# Side-chain replacements in a minibinder against the K structural protein

The target was the K structural protein from Microbacteriaceae.

Target sequence: MDLSITSTSTGGSDKTWLASDHGLSNALPRTLDVTKFVSGVHYDAATKVLKSGIAIAKITAGGLYGPYDTTATDGRQTAYDSFTAVEVPLLLANGATSAKVAVAVVRHAIINTPALPVAAQRAGGASDVTTGATSGDFVFES

Starting minibinder sequence: SPNLSEEEWFEVQVYYVNRFFGAELFPSDEARREFVRQSFDVLREQLESYSREQLYRFVYGNQ

In silico complex, binder last:
């Protein structure tokens, strides 16, 4: 992460996927295993900023979180936990990608499904959140 | 790695979370601080590659 970067890489991220009232204010902490996130899918290769609105699931060993993925074999295939609520910078001061990052998540929301950033997680996708199991409480709109 | 006390680390992390996640995400300063407490070790790991001077510039240079 570059602490001197512009506001385009900071808070106030676009939340068009989030149809709920902004009053969803009980953000919970999760720790992401950054190695499970894919450049060009979950973050832009140029900015290395993780998108908000990614459905995430617990990795059984170690308790970190990665993207919900029904083809995974590490526990992320079974059920998703939450959606990431914020963009998160992935770069360290030395230019390397962090191994893990803290993120705020939402577990209760109304989701504008077509606006979800990960195509596989939209309705009809390979990891469709509208049909997937979850311990969260979500309403999906189209 | 910067030579910060735990108290200094805590306040740097509160500033980071406020700026990068947005103040409006949390209903109160207390809620933001609780998030930081729960994430303290991870947040420190993320930020410890910066020098003390870089962190000071980050916090005070945004005034």

All complexes described here were computed, so structures and binding outcomes alike are predictions rather than measurements.

## Design 1: Y16F and Y50W

In the starting binder, which served as the first parent, Tyr16 of helix 1 rested on target Met1. Tyr50, in a loop, lay against target Met1, Leu3 and Ala93 and hydrogen-bonded to the backbone of Met1 and Asp2. With Y16F and Y50W together, predicted affinity was lower.

Phe16 touched target Pro89 instead, while Trp50 kept target Leu3 and Ala93 but lost the hydrogen bonds. Binder Phe20 also left target Leu3. The hydroxyl of Tyr50 may have mattered, although the two replacements were not separated.

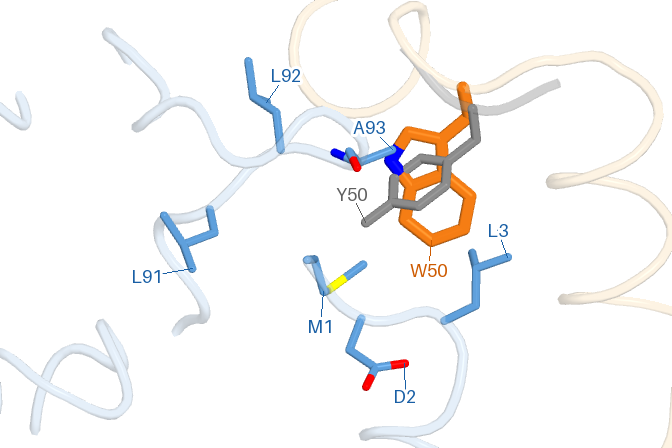
Y50W, with the old side chain in gray, the new one in orange, and target residues including Met1, Asp2, Leu3 and Ala93 in blue. Dashes in these pictures mark polar contacts in a single prediction; only those that persist from model to model count as bonds in the text.

## Design 2: F35A and F58L

Two binder rings were replaced: Phe35 of helix 2, which covered target Leu28, Pro29, Val103 and Ala104, and Phe58 of helix 3, which met target Leu3. By the model, this design was far less likely to bind than the parent. It could not be placed reliably on the target. Loss of buried hydrophobic surface was a plausible cause, with each position's share unknown.

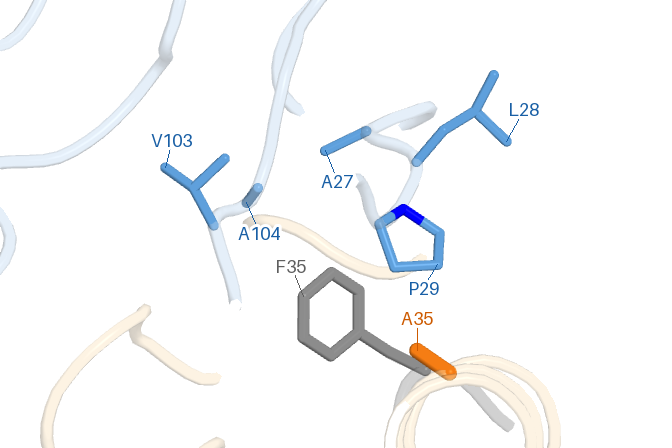
F35A beside target Leu28, Pro29, Val103 and Ala104.

## Design 3: R19K

Arg19 of binder helix 1 only grazed target Leu3, Ile5, Thr10 and Gly11. Replacing it with lysine left predicted affinity about the same. Lys19 was similarly loose near target Thr6, Ser9 and Gly11, and binder Phe21 lost target Val103. Either positive side chain seemed acceptable at this margin, and the parent was kept.

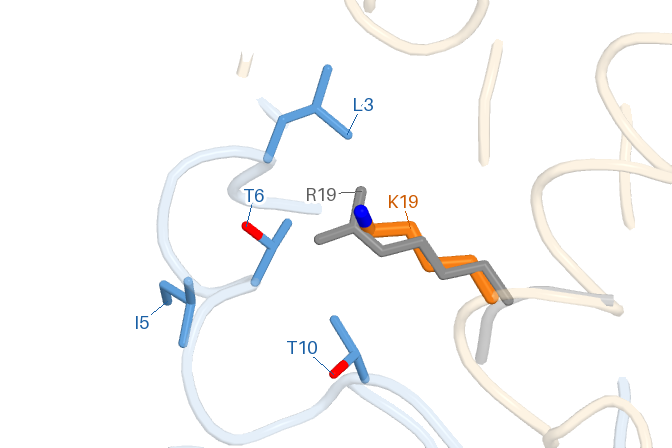
R19K near target Leu3, Ile5, Thr6 and Thr10.

## Design 4: Q38M

Methionine replaced binder Gln38, which leaned on target Pro29 from helix 2. The design was predicted to bind about as tightly as the parent and was not carried forward. Met38 met the same proline, so its greater hydrophobicity apparently found little more to cover.

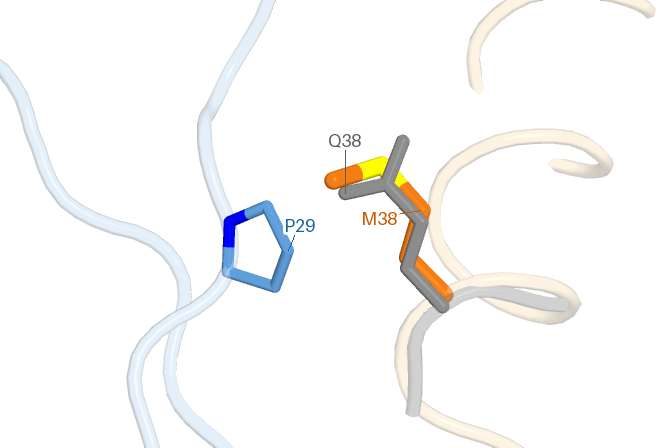
Q38M next to target Pro29.

## Design 5: S39D and E45V

On binder helix 2, Ser39 brushed target Pro29 and Ala102, and Glu45 formed a salt bridge with target Lys100. Exchanging them for aspartate and valine gave a much lower predicted affinity.

Asp39 hydrogen-bonded to target Thr31 and contacted Ala102, and binder Val42 gained target Lys100. Val45, however, had no salt bridge and scarcely reached target Leu92. Partly burying a carboxylate, losing the ion pair, or both could have been responsible.

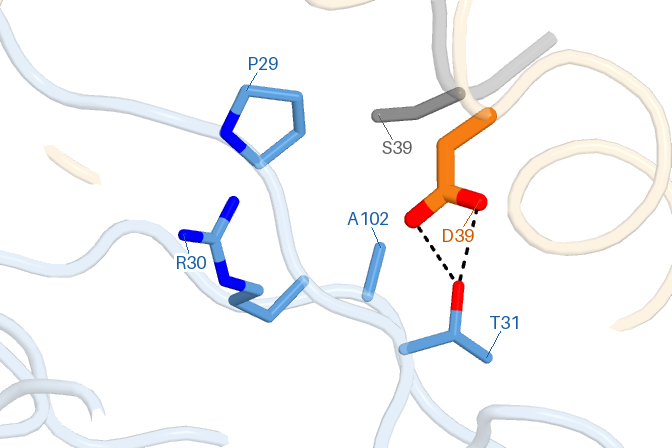
S39D with target Pro29, Arg30, Thr31 and Ala102.

## Design 6: V42A

Val42 of binder helix 2 sat among target Thr31, Val101 and Ala102. With alanine there, the binder was predicted to bind more weakly. Ala42 reached only target Ala102, and binder Glu45 touched target Lys100 without its salt bridge. Removing two methyl groups probably left the site underfilled.

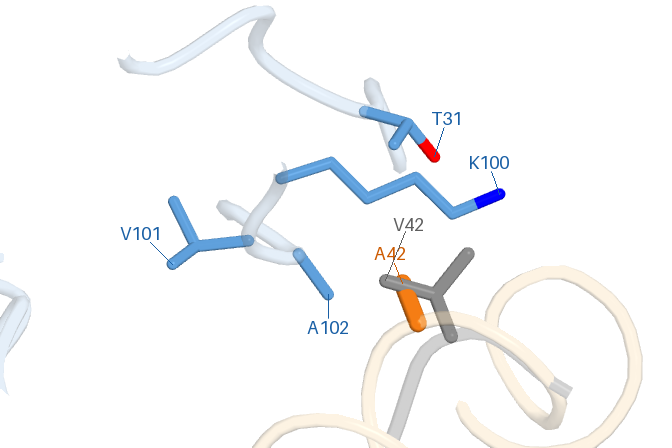
V42A facing target Thr31, Lys100, Val101 and Ala102.

## Design 7: V42L

The same valine, against target Thr31, Val101 and Ala102, was next changed to leucine. Predicted affinity fell far below the parent's. Leu42 retained those neighbours and added target Lys100, while binder Phe20 gained target Thr6, so the contacts did not explain the loss. Taken with V42A, the result suggested a site suited to valine's particular size and branching.

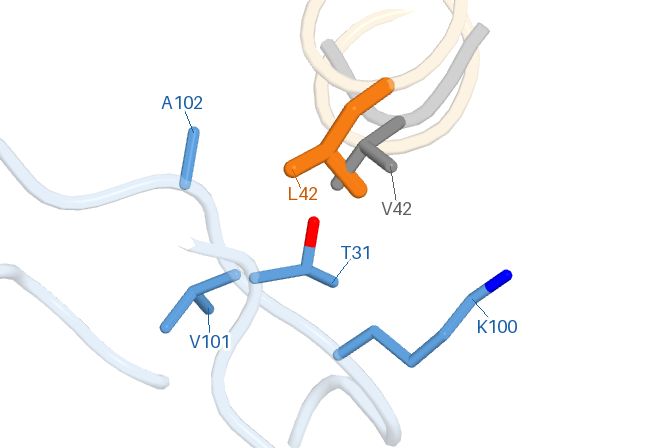
V42L facing target Thr31, Lys100, Val101 and Ala102.

## Design 8: R19P

Proline replaced binder Arg19, the helix 1 residue that skimmed target Leu3, Ile5, Thr10 and Gly11. The model rated this design much less likely to bind, and no dependable arrangement of the complex emerged. Since lysine had been tolerated, the likely cause lay in the backbone: proline lacks the amide hydrogen that a helix uses for its internal bonds.

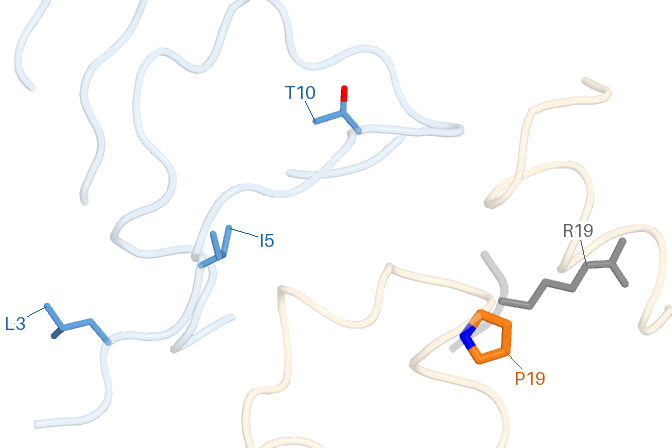
R19P near target Leu3, Ile5 and Thr10.

## Design 9: L25F

Binder Leu25, a loop residue touching target Ala27, became phenylalanine. Predicted affinity was essentially unchanged, and leucine was retained. The ring spread across target Leu24, Ala27, Ala85, Val86 and Ala104, but the contacts did not reveal why this wider footprint brought no benefit.

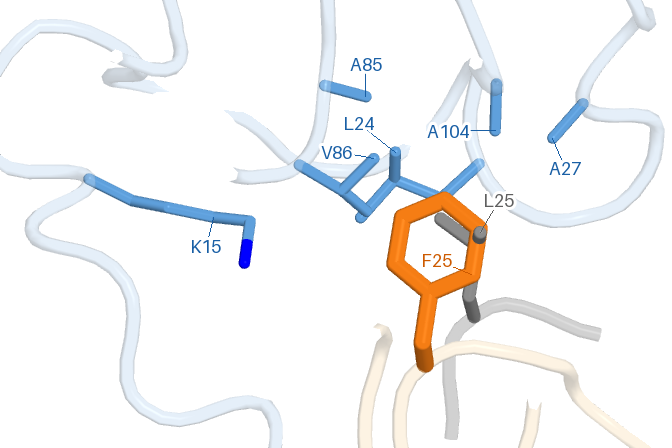
L25F among target Leu24, Ala27, Ala85, Val86 and Ala104.

## Design 10: F21G and L47F

Phe21 of binder helix 1 lay on target Val86, Val103 and Ala104, whereas Leu47 of helix 2 hardly reached target Met1 and Leu3. The design carrying both replacements was predicted to bind more weakly.

Gly21 only grazed target Val86, and Phe47 found no consistent partner. The binder shifted: its Leu25 left target Ala27, and its Gln46 and Ser49 lost their hydrogen bonds to the target backbone, although its Tyr16 and Tyr50 gained target Pro89 and Leu92, respectively. Trading an anchoring ring for flexible glycine was a plausible cause, but L47F could have contributed.

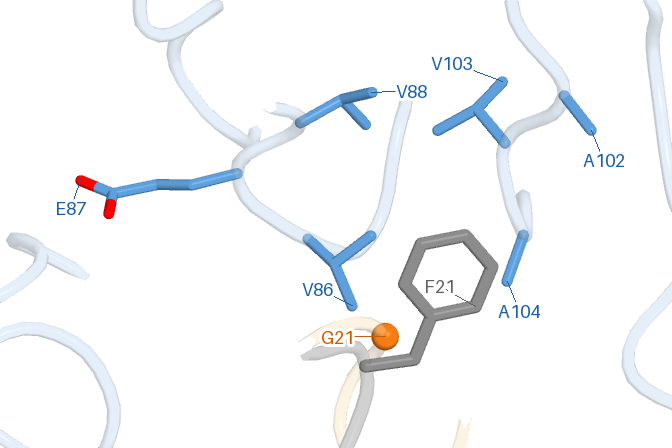
F21G beside target Val86, Val103 and Ala104.

## Design 11: S39K

Binder Ser39, in light contact with target Pro29 and Ala102, was replaced by lysine. By the model, binding became less likely.

Lys39 lay along target Pro29, Arg30 and Ala102 and hydrogen-bonded to Thr31. Binder Leu25 gained target Ala104, binder Phe35 traded target Leu28 for Ala102, and binder Glu45 lost its salt bridge. Both designs with a larger, charged residue here had fared poorly, which hinted that this helix 2 position suited something small and neutral.

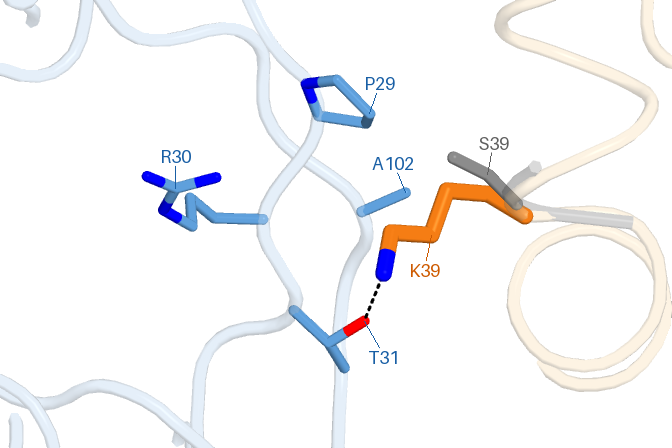
S39K with target Pro29, Arg30, Thr31 and Ala102.

## Design 12: Q46F

Gln46 of binder helix 2 touched target Val101 and hydrogen-bonded to the backbone of Ala102. With phenylalanine in its place, the design was predicted to bind more tightly, and it became the parent.

Phe46 settled among target Pro89, Leu90, Leu91, Leu92, Ser98 and Val101. Covering this largely hydrophobic patch presumably more than repaid the lost hydrogen bond.

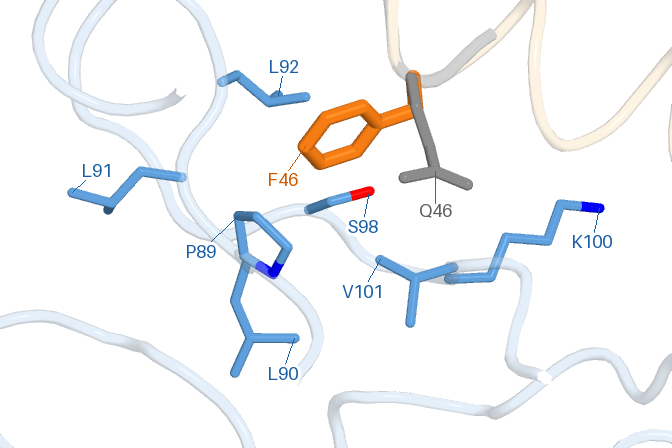
Q46F among target Pro89, Leu90, Leu91, Leu92, Ser98 and Val101.

## Design 13: E45P

In the Q46F parent, proline replaced Glu45, the salt-bridge partner of target Lys100. Predicted affinity was far lower, and the model gave no trustworthy placement of the binder. Besides removing the ion pair, proline probably distorted helix 2, which carried much of the interface.

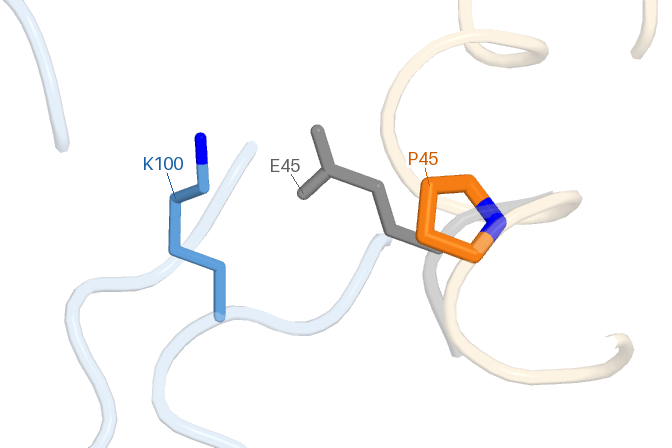
E45P next to target Lys100.

## Design 14: Y50L

The parent's loop residue Tyr50 now contacted target Met1, Ile5 and Ala93 and hydrogen-bonded to Ser4. The leucine variant was predicted to bind much more weakly.

Leu50 merely brushed target Leu91, Leu92 and Ala93. Binder Phe46 lost target Leu90 and Leu91, and binder Ser49 lost its bond to the backbone of target Ala93. Tyrosine's reach and hydroxyl thus appeared to support its neighbours too, consistent with the tryptophan-containing design 1.

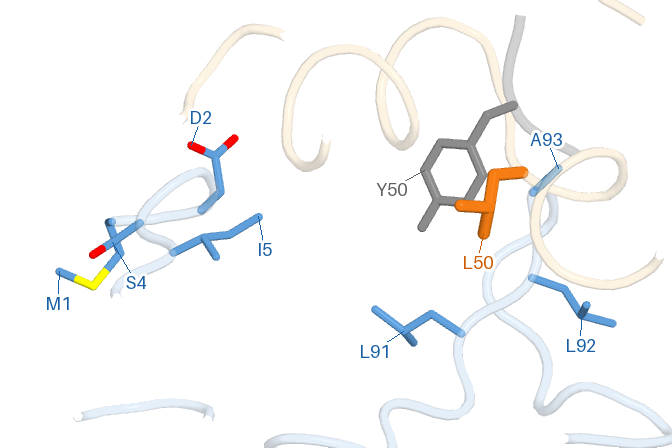
Y50L with target Met1, Ser4, Ile5, Leu91, Leu92 and Ala93.

## Design 15: E45F and F46Q

Binder Glu45, paired with target Lys100, became phenylalanine, while binder Phe46, on target Pro89 to Leu92, Ser98 and Val101, reverted to glutamine. Predicted affinity was higher than the parent's, and this design took over that role.

Phe45 lay against target Ala99 and Lys100. Gln46 again touched target Val101 and bonded to the Ala102 backbone, and binder Val42 gained target Lys100. Because only E45F now distinguished the design from the start, the gain over that sequence belonged to this replacement. Lysine has a long hydrocarbon stem, and covering it with a ring may have been worth more than pairing with its charge.

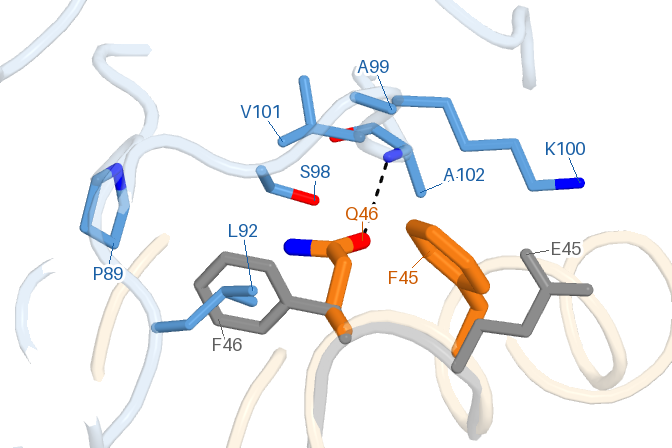
E45F and F46Q with target Pro89, Leu92, Ala99, Lys100, Val101 and Ala102.

## Design 16: F10L

Phe10 of binder helix 1 had no persistent contact with the target. Changing it to leucine made the design more likely to bind, by the model, and F10L joined E45F in the parent. Leu10 likewise lacked a steady partner, and binder Phe21 lost target Ala104, so the contacts left the gain unexplained. An effect on the binder's own fold was possible.

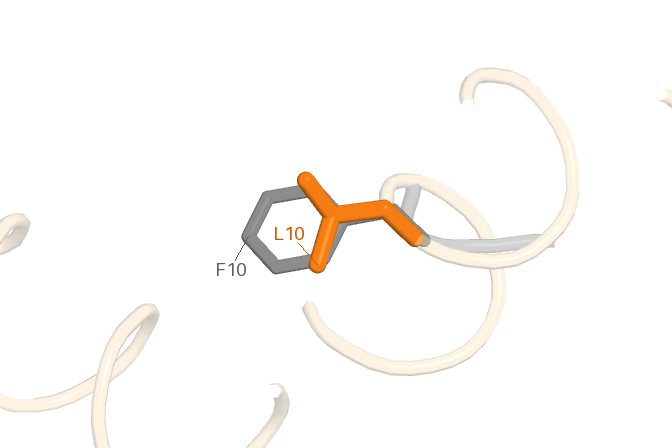
F10L, with no target residue near enough to be drawn.

## Design 17: A23S

Serine replaced binder Ala23, a loop residue without lasting target contact. Predicted affinity stayed about level, and the parent was kept. Ser23 did not engage the target either, which probably explained the indifference.

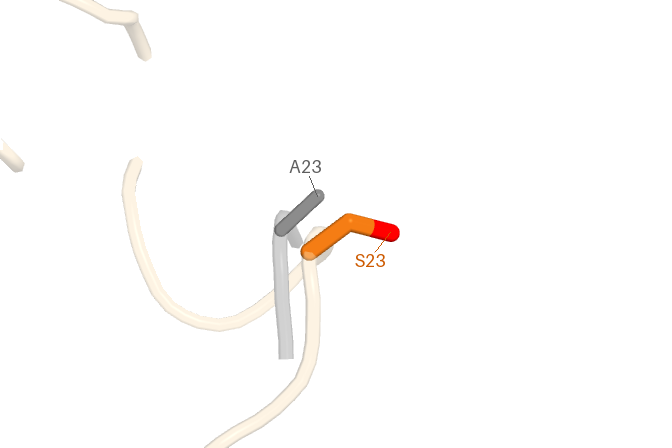
A23S, with no target residue near enough to be drawn.

## The final design: F10L and E45F

Design 16 was the best overall. It had a confidently modelled interface and was predicted to bind far more tightly than the starting binder.

Final sequence: SPNLSEEEWLEVQVYYVNRFFGAELFPSDEARREFVRQSFDVLRFQLESYSREQLYRFVYGNQ

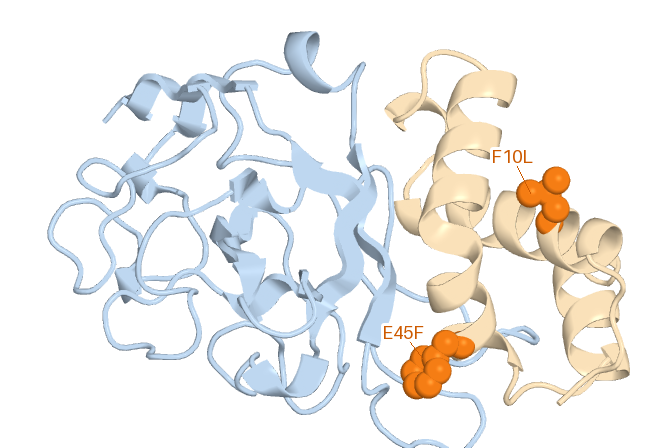
The final complex, with the target in pale blue, the binder in pale orange and the side chains changed by F10L and E45F as orange spheres.

## What the target wanted from a binder

The predictions favored a mostly hydrophobic face on intact helices. Along binder helix 2, they favored a small, neutral residue at 39, valine at 42 against target Thr31, Val101 and Ala102, and phenylalanine at 45 over target Ala99 and Lys100. Position 46 could offer either a glutamine bonded to the target backbone or a ring on the patch around target Leu91. Phe45 with Gln46 was the best pairing examined, and rings at both positions went untested.

Binder position 50 favored tyrosine, which both covered and hydrogen-bonded to the target's N-terminal segment. The binder's Phe21, Phe35 and Phe58 appeared worth keeping against target Val86, Pro29 and Leu3, respectively, although each was changed only in a double replacement. Leucine was preferred to phenylalanine at binder position 10, outside the interface.

The predictions argued against proline in the binder's helices, charge at 39, a smaller or larger residue at 42, and loss of Tyr50. Additional contacts alone, as at binder positions 25, 39 and 42, did not ensure higher predicted affinity.